Changing an antibody Fv against a bacterial carrier domain

Our target was a carrier domain-containing protein from Gammaproteobacteria bacterium SG8_31: MATYEECLKIVRDVLGDQLEPGKTADEKDALVADLGMGSLQMLELVVEIEDLLDISLPLNQLPEIQTVEDFARMLESVSAGSSQ

We began with this Fv: VH: QVQLVQSGGEVKKPGASVKVSCKASGYDIRIHKDSWVRQAPGQGLEWMGWILPGIGKTNYEQKFQGRVTMTTDTSTGTAYMELRSLTSDDTAVYYCARGPHNKKFRLRGGLLSVWGQGTTVTVSS VL: DIQLTQSPDSLAVSLGERATINCKSSQSVFYEILKIDYLAWYQQKPGQPPKLLIYWASNRLSGVPDRFSGSGSGTDFTLTISSLQAEDVAVYYCQQKSNGTITFGGGTKVDIK

Co-folded model of the target and the binder:
């Protein structure tokens, strides 16, 4: 099972592929307001992480996800649940 | 830039175990899977499973479930694949492989762009 | 699991001529959101590990000669070698990923006629 820190690292790694060169995502950054992610970019982020980890992420929870931390917490929760 | 160097070939008796190592040279901070693929003499490629280094999540092909253990040592950049209860059907070349590391790749979780040289395991009575 | 069927099992092609290798998947390998087909092609020369040639059905990996091209979509895919060279004698494999598992086709052996 992945820890929160591992999940944060995964989210930041995949986000880095979508951000401008040299830009990094901080844990408290707002995905929309700070990082400029629209609805398509959010779905692409989900698909990339699902492919990398071979898991299923709950799309119905995406509206609740506002920050990089929120996404990492969701990933941590899914990782714990899918192993059971 | 990353090279995968595997341990040397081994000769084993039926019922024994083998542990193959795969050391990555070069620095890579990207998250990727280490996959293991084998090839019996004159046969095609057979995927055995993967492990996510550091995280330790594994996915084993069903035919190997219960006989295979994949591990990593992130401090040395080394992956290991152990196959237990060997039979002559396990005689094969065993490869480790990784996906691409550059930022241009989308859906990179299933691509195998870097391969080790292979480790021949011979199981004979 | 998705099954990959390659045809033919082997072919012999005159030097400089076109070689065509087919791969058919039992189910679509198309990713709707990214609009790509998750199908890769590998070359394996005698005594060597496999080498990735084509990813996402039609994208040539850097360093792969222009004579290699991939095409197709959904379930039907083709690897084409436009002008066969002596160093292209190899076995070619298609590959997909679904549900966390990787599947290879059975391979197509290419020889010089």
């Amino acid at each position: 099972m992945a820890t929160y820190e591992e999940c944060l690292k995964i989210v930041r790694d995949v986000l880095g592929d979508q951000l401008e060169p040299g830009k990094t995502a901080d844990e408290k950054d707002a995905l929309v307001a700070d990082l400029g992610m629209g609805s398509l970019q959010m779905l692409e982020l989900v698909v990339e992480i699902e492919d990398l980890l071979d898991i299923s992420l709950p799309l119905n929870q995406l509206p609740e996800i506002q920050t990089v931390e929120d996404f990492a917490r969701m990933l941590e929760s899914v990782s714990a649940g899918s192993s059971q | 830039q990353v090279q995968l160097v595997q341990s040397g070939g081994e000769v084993k008796k039926p019922g024994a175990s083998v542990k193959v190592s795969c050391k990555a040279s070069g620095y890579d901070i990207r998250i990727h899977k280490d996959s293991w693929v084998r090839q019996a003499p004159g046969q095609g490629l057979e995927w055995m499973g993967w492990i996510l280094p550091g995280i330790g999540k594994t996915n084993y092909e069903q035919k190997f479930q219960g006989r295979v253990t994949m591990t990593t040592d992130t401090s040395t950049g080394t992956a290991y694949m152990e196959l237990r209860s060997l039979t002559s059907d396990d005689t094969a070349v065993y490869y480790c492989a990784r996906g691409p590391h550059n930022k241009k790749f989308r859906l990179r979780g299933g691509l195998l762009s870097v391969w080790g040289q292979g480790t021949t395991v011979t199981v004979s009575s | 699991d998705i099954q990959l069927t390659q045809s033919p099992d082997s072919l012999a092609v005159s030097l400089g001529e076109r070689a065509t290798i087919n791969c058919k998947s039992s189910q679509s390998v198309f990713y709707e959101i990214l609009k790509i087909d998750y199908l890769a092609w590998y070359q394996q020369k005698p005594g060597q590990p496999p080498k990735l040639l084509i990813y996402w059905a039609s994208n040539r990996l850097s360093g792969v000669p222009d004579r290699f091209s991939g095409s197709g979509s959904g379930t039907d895919f083709t690897l084409t070698i436009s002008s066969l060279q002596a160093e292209d004698v190899a076995v070619y494999y298609c590959q997909q990923k679904s549900n966390g598992t990787i599947t290879f086709g059975g391979g197509t052996k290419v020889d010089i006629k």

Binder residues carry HC or LC, for heavy or light chain, and unlabelled residues are the target's. Numbering is sequential along each chain.

The site was largely helical and acidic, with Asp13, Asp17, Glu44, Asp51 and the loop residue Asp54 set among hydrophobic side chains such as Ile10, Leu43 and Val47. Every structure and outcome here is a computed prediction, plausible but never measured.

1. The first step was HC G54W/G109R. HC Gly54 grazed Glu6, while the backbone of HC Gly109 hydrogen-bonded to Asp51. Placed in the starting design, the pair shifted predicted binding very unfavorably. No reliable pose emerged, so I can only suspect that one or both loops lacked room for a large side chain.

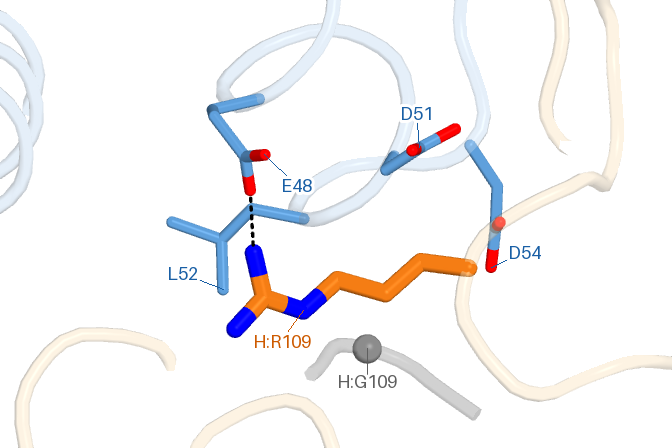
HC G109R with Glu48, Asp51, Leu52 and Asp54, with the old side chain in gray, the new in orange and target residues in blue. The close-ups each come from a single predicted structure, whose polar contacts are dashed; only those that persist from model to model count as bonds in the text.

2. Next came HC K57L with LC Y38D. HC Lys57, in CDR-H2, brushed the target's Leu53 and Ile55, and LC Tyr38 brushed Asp51. The variant was predicted to come out ahead and became the working design. The pose shifted, HC Leu57 settled against Ala2, and LC Asp38 made no lasting contact. Leucine plausibly suited that small nonpolar neighbor, though either change could have been responsible.

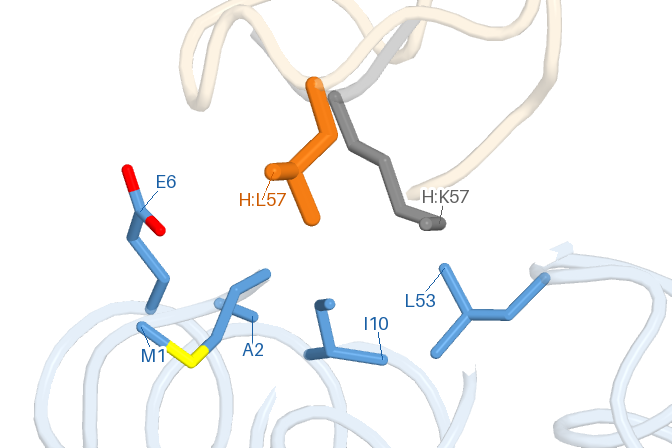
HC K57L with Met1, Ala2, Glu6, Ile10 and Leu53, the earlier binder overlaid on the variant's pose.

3. HC P53A/F105I/R108G replaced two residues without steady target contacts, along with HC Arg108, which by now only skimmed Asp51. The computed verdict was stronger binding, and all three changes joined the working design. HC Ala53 and HC Ile105 stayed off the target, but backbone hydrogen bonds formed from HC Gly108 to Asp51 and from HC Gly54 to Lys9. Perhaps the more flexible loops could place their backbones better.

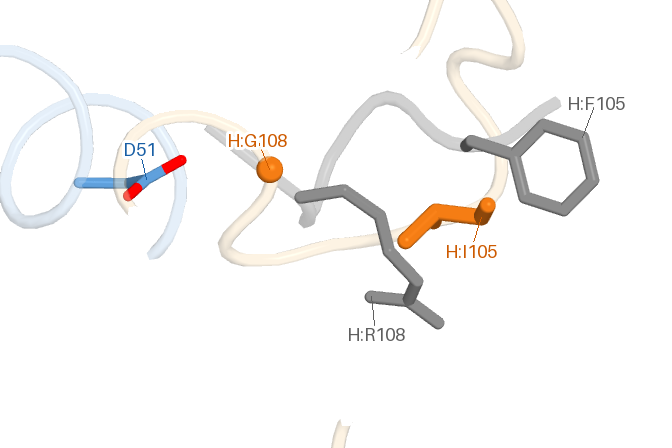
HC F105I/R108G with Asp51.

4. In HC L107S with LC L34V, the old leucines rested on Asp51 and Val47, respectively. These changes moved modelled binding sharply for the worse and were dropped. LC Val34 still met Val47, but HC Ser107 hardly reached the target, and HC Arg106 switched its salt bridge from Glu44 to Glu48. Serine may have been too small to brace CDR-H3.

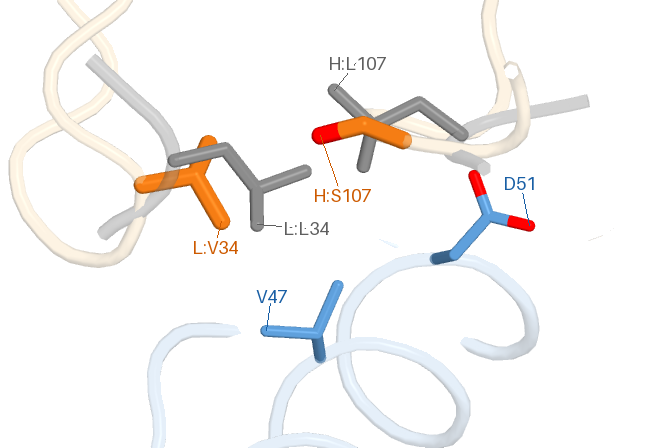
HC L107S and LC L34V with Val47 and Asp51.

5. This step combined HC I31R/G54Y with LC I102L. HC Ile31 lay against Lys9, Ile10 and Asp13, HC Gly54 bonded to Lys9, and LC Ile102 had no steady partner. The prediction put it far behind the working design. HC Arg31 formed salt bridges with Asp13, Asp17 and Glu48 but left Ile10, and HC Arg30 lost Asp17. HC Tyr54 leaned on Lys9 and Asp13 without the backbone bond. Apparently the new charge pairs could not repay those losses.

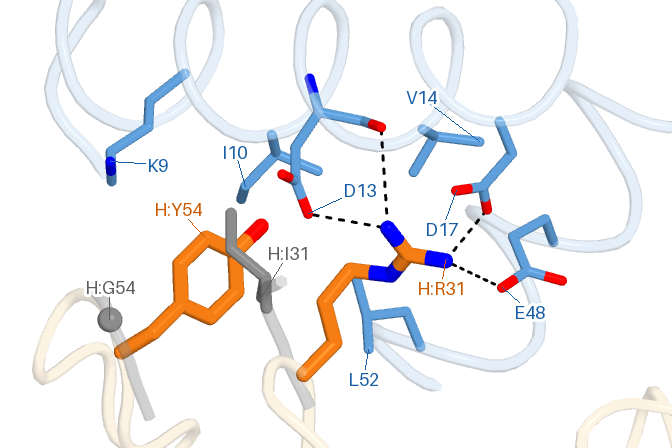
HC I31R/G54Y with Lys9, Ile10, Asp13, Asp17 and Glu48.

6. Then came HC K103P with LC Y31F. HC Lys103 formed a salt bridge with Asp17, while LC Tyr31 covered Val47 and hydrogen-bonded to Glu50. Expected binding weakened greatly, and the working design stood. There was no trustworthy pose to inspect, but losing the lysine's charge or the tyrosine's hydroxyl could have mattered, as could stiffening CDR-H3.

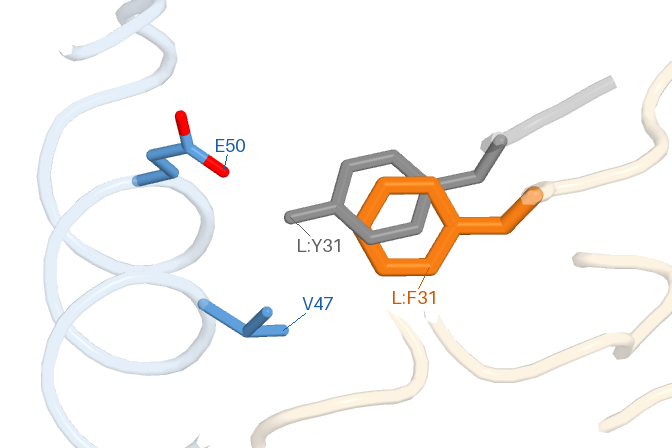
LC Y31F with Val47 and Glu50.

7. HC I55F/L57P was also paired with LC Y31F. HC Ile55 touched Glu6, Lys9 and Ile10, HC Leu57 touched Ala2 and Glu6, and LC Tyr31 held Val47 and Glu50. In the working design, these changes caused a large unfavorable shift in predicted binding. Both phenylalanines preserved the packing, and HC Pro57 kept Ala2. However, the hydrogen bonds to Glu50 and Lys9 disappeared, as did HC Lys33's salt bridge to Asp54, suggesting that packing alone was insufficient.

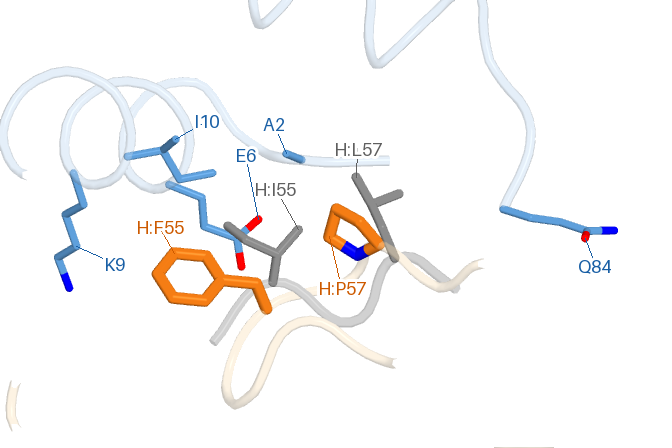
HC I55F/L57P with Ala2, Glu6, Lys9 and Ile10, the earlier binder overlaid on the variant's pose.

8. HC I31K/R106Y with LC Y31G altered the isoleucine on Lys9, Ile10 and Asp13, the arginine paired with Glu44, and the tyrosine on Val47 and Glu50. This variant was computed to trail the working design badly. In a shifted pose, HC Lys31 paired with Asp13 and Asp17, HC Tyr106 made a backbone bond to Asp51, and LC Gly31 lost hold of the target. Trading nonpolar contact for charge at HC position 31 may again have contributed.

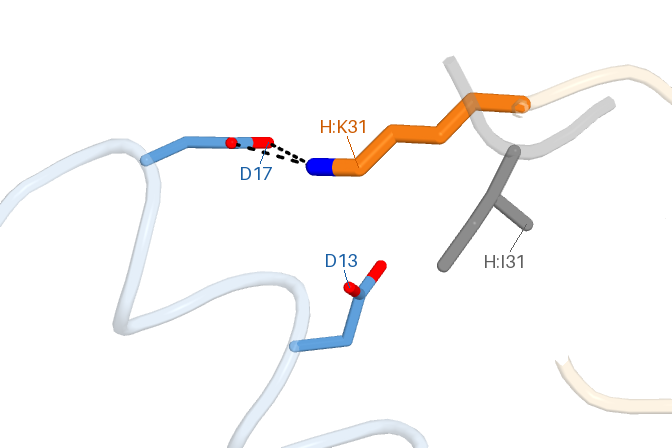
HC I31K with Asp13 and Asp17, the earlier binder overlaid on the variant's pose.

9. LC K97N/G100H lay in CDR-L3, where LC Lys97 formed salt bridges with Asp51 and Asp54 and LC Gly100 grazed Asp54. The forecast was much weaker binding, so neither change was kept. LC His100 bonded to the Asp54 backbone and touched the target's Ile55, but LC Asn97 scarcely reached either aspartate. A short, neutral amide was probably a poor substitute for lysine between two acids.

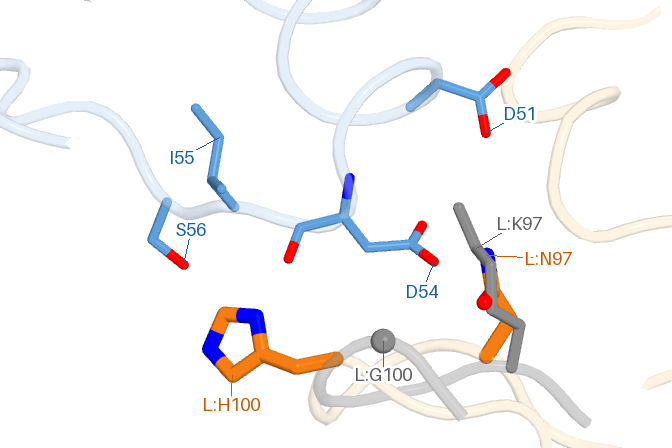
LC K97N/G100H with the target's Asp51, Asp54, Ile55 and Ser56.

10. Next was HC W50M/G110R with LC L34P. HC Trp50 lay on Leu53 and Asp54 and hydrogen-bonded to the latter, HC Gly110 skimmed Asp51, and LC Leu34 met Val47. Modelled binding shifted unfavorably, though less steeply than in the previous step, and the working design stayed. HC Arg110 gained a salt bridge to Asp51, while HC Met50 and LC Pro34 made only faint contact. The new bridge may have partly offset the lost packing.

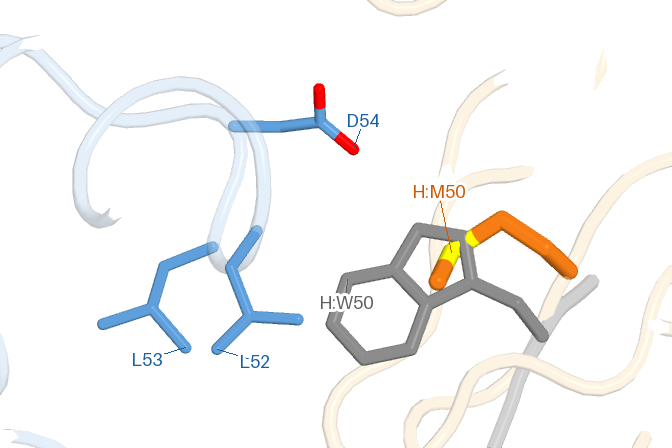
HC W50M with the target's Leu52, Leu53 and Asp54.

11. Before HC L52W/I55V/R106Y, HC Leu52 sat against the target's Ile10 and Leu52, HC Ile55 against Glu6, Lys9 and Ile10, and HC Arg106 against Glu44. The variant was predicted to finish far behind the working design. With no dependable pose, contacts could not explain this, although crowding near Ile10 and a lost salt bridge were both candidates.

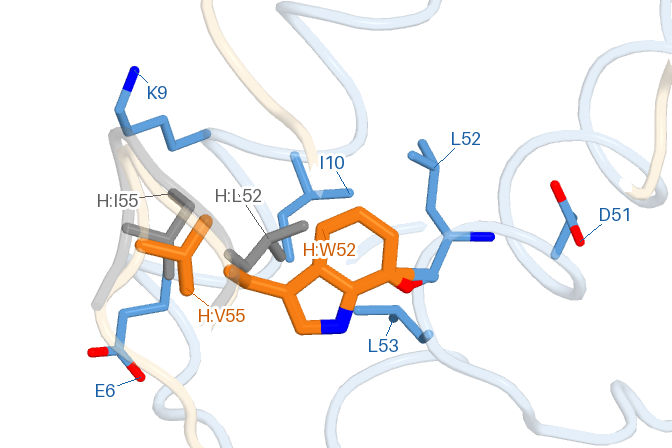
HC L52W/I55V with the target's Glu6, Lys9, Ile10 and Leu52.

12. LC Y31L/K97G replaced the tyrosine at Val47 and Glu50 and the lysine between Asp51 and Asp54. Binding was expected to weaken greatly, and the pair was discarded. The pose was uncertain, but neither new side chain could offer its predecessor's polar interactions, which seemed a likely cause.

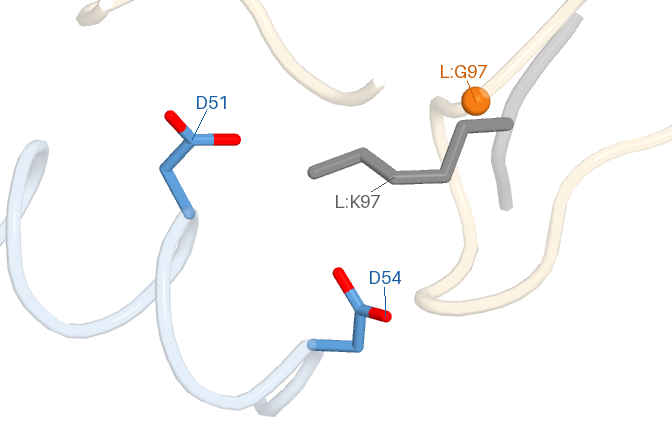
LC K97G with Asp51 and Asp54, the variant overlaid on the earlier design's pose.

13. HC G108Y came with LC I33F. HC Gly108 bonded to Asp51 through its backbone, and LC Ile33 nestled among Leu43, Val47 and Leu59. Added to the working design, they lowered predicted binding steeply. LC Phe33 kept those partners and added Val46, whereas HC Tyr108 lost the backbone bond and LC Tyr31 slipped off Val47. Extra bulk at either position may have displaced its neighbors.

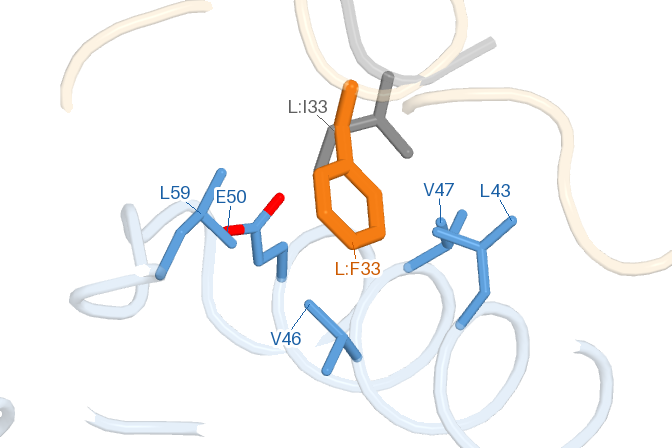
LC I33F with Leu43, Val46, Val47, Glu50 and Leu59.

14. HC G54L with LC L34I/G100D changed the glycine bonded to Lys9, the leucine on Val47 and the glycine near Asp54. The calculation left this variant far short of the working design, without a credible pose. An aspartate may have been repelled by Asp54, and every larger residue tried at HC position 54 had accompanied a steep loss, though never as a lone change.

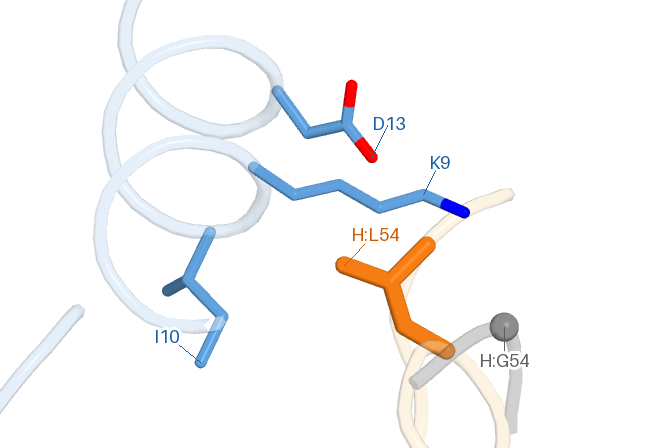
HC G54L with Lys9, Ile10 and Asp13.

15. HC L107R with LC I33L replaced the leucine on Asp51 and the isoleucine among Leu43, Val47 and Leu59. Predicted binding was about unchanged, and the working design was retained. Both new residues kept the old partners, suggesting that these positions tolerated side chains able to preserve the packing.

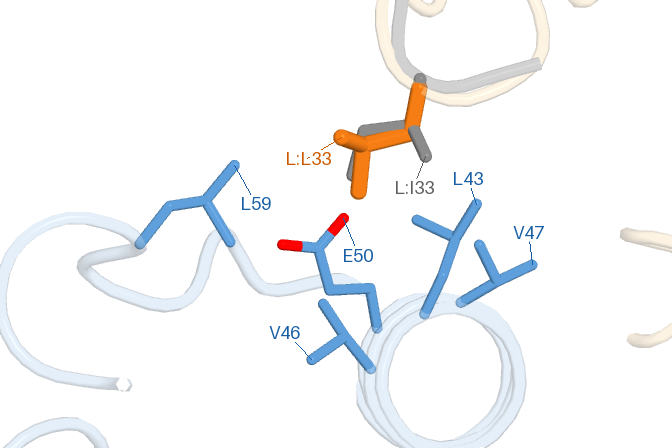
LC I33L with Leu43, Val46, Val47, Glu50 and Leu59.

The best design overall came from steps 2 and 3, carrying HC P53A/K57L/F105I/R108G and LC Y38D: VH: QVQLVQSGGEVKKPGASVKVSCKASGYDIRIHKDSWVRQAPGQGLEWMGWILAGIGLTNYEQKFQGRVTMTTDTSTGTAYMELRSLTSDDTAVYYCARGPHNKKIRLGGGLLSVWGQGTTVTVSS VL: DIQLTQSPDSLAVSLGERATINCKSSQSVFYEILKIDDLAWYQQKPGQPPKLLIYWASNRLSGVPDRFSGSGSGTDFTLTISSLQAEDVAVYYCQQKSNGTITFGGGTKVDIK

It was predicted to bind far better than the start, with moderate confidence in the modelled interface.

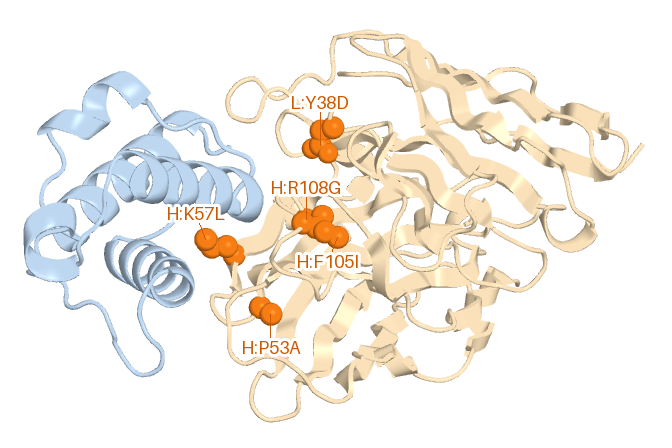
The whole final complex, with the target pale blue, the binder pale orange and side chains that differ from the start as orange spheres.

So what did this target want? Changes always came in groups, so each position's role remained an inference. The predictions favored positive side chains facing the acids: HC Arg30 at Asp13 and Asp17, HC Lys103 at Asp17, HC Arg106 at Glu44, HC Lys33 at Asp54, and LC Lys97 between Asp51 and Asp54. They favored aliphatic residues at HC 31, 52 and 55 around Ile10, at HC 57 beside Ala2, and at LC 33 and 34 over Val47. They also favored aromatics able to hydrogen-bond, HC Trp50 and LC Tyr31, and glycines at HC 54, 108 and 109, where the backbone made the contact.

They argued against enlarging those glycines, shortening HC Leu107 to serine, or removing the hydroxyl of LC Tyr31 or the charge of LC Lys97. Even on this acidic surface, they disfavored exchanging the packing of HC Ile31 for another positive charge.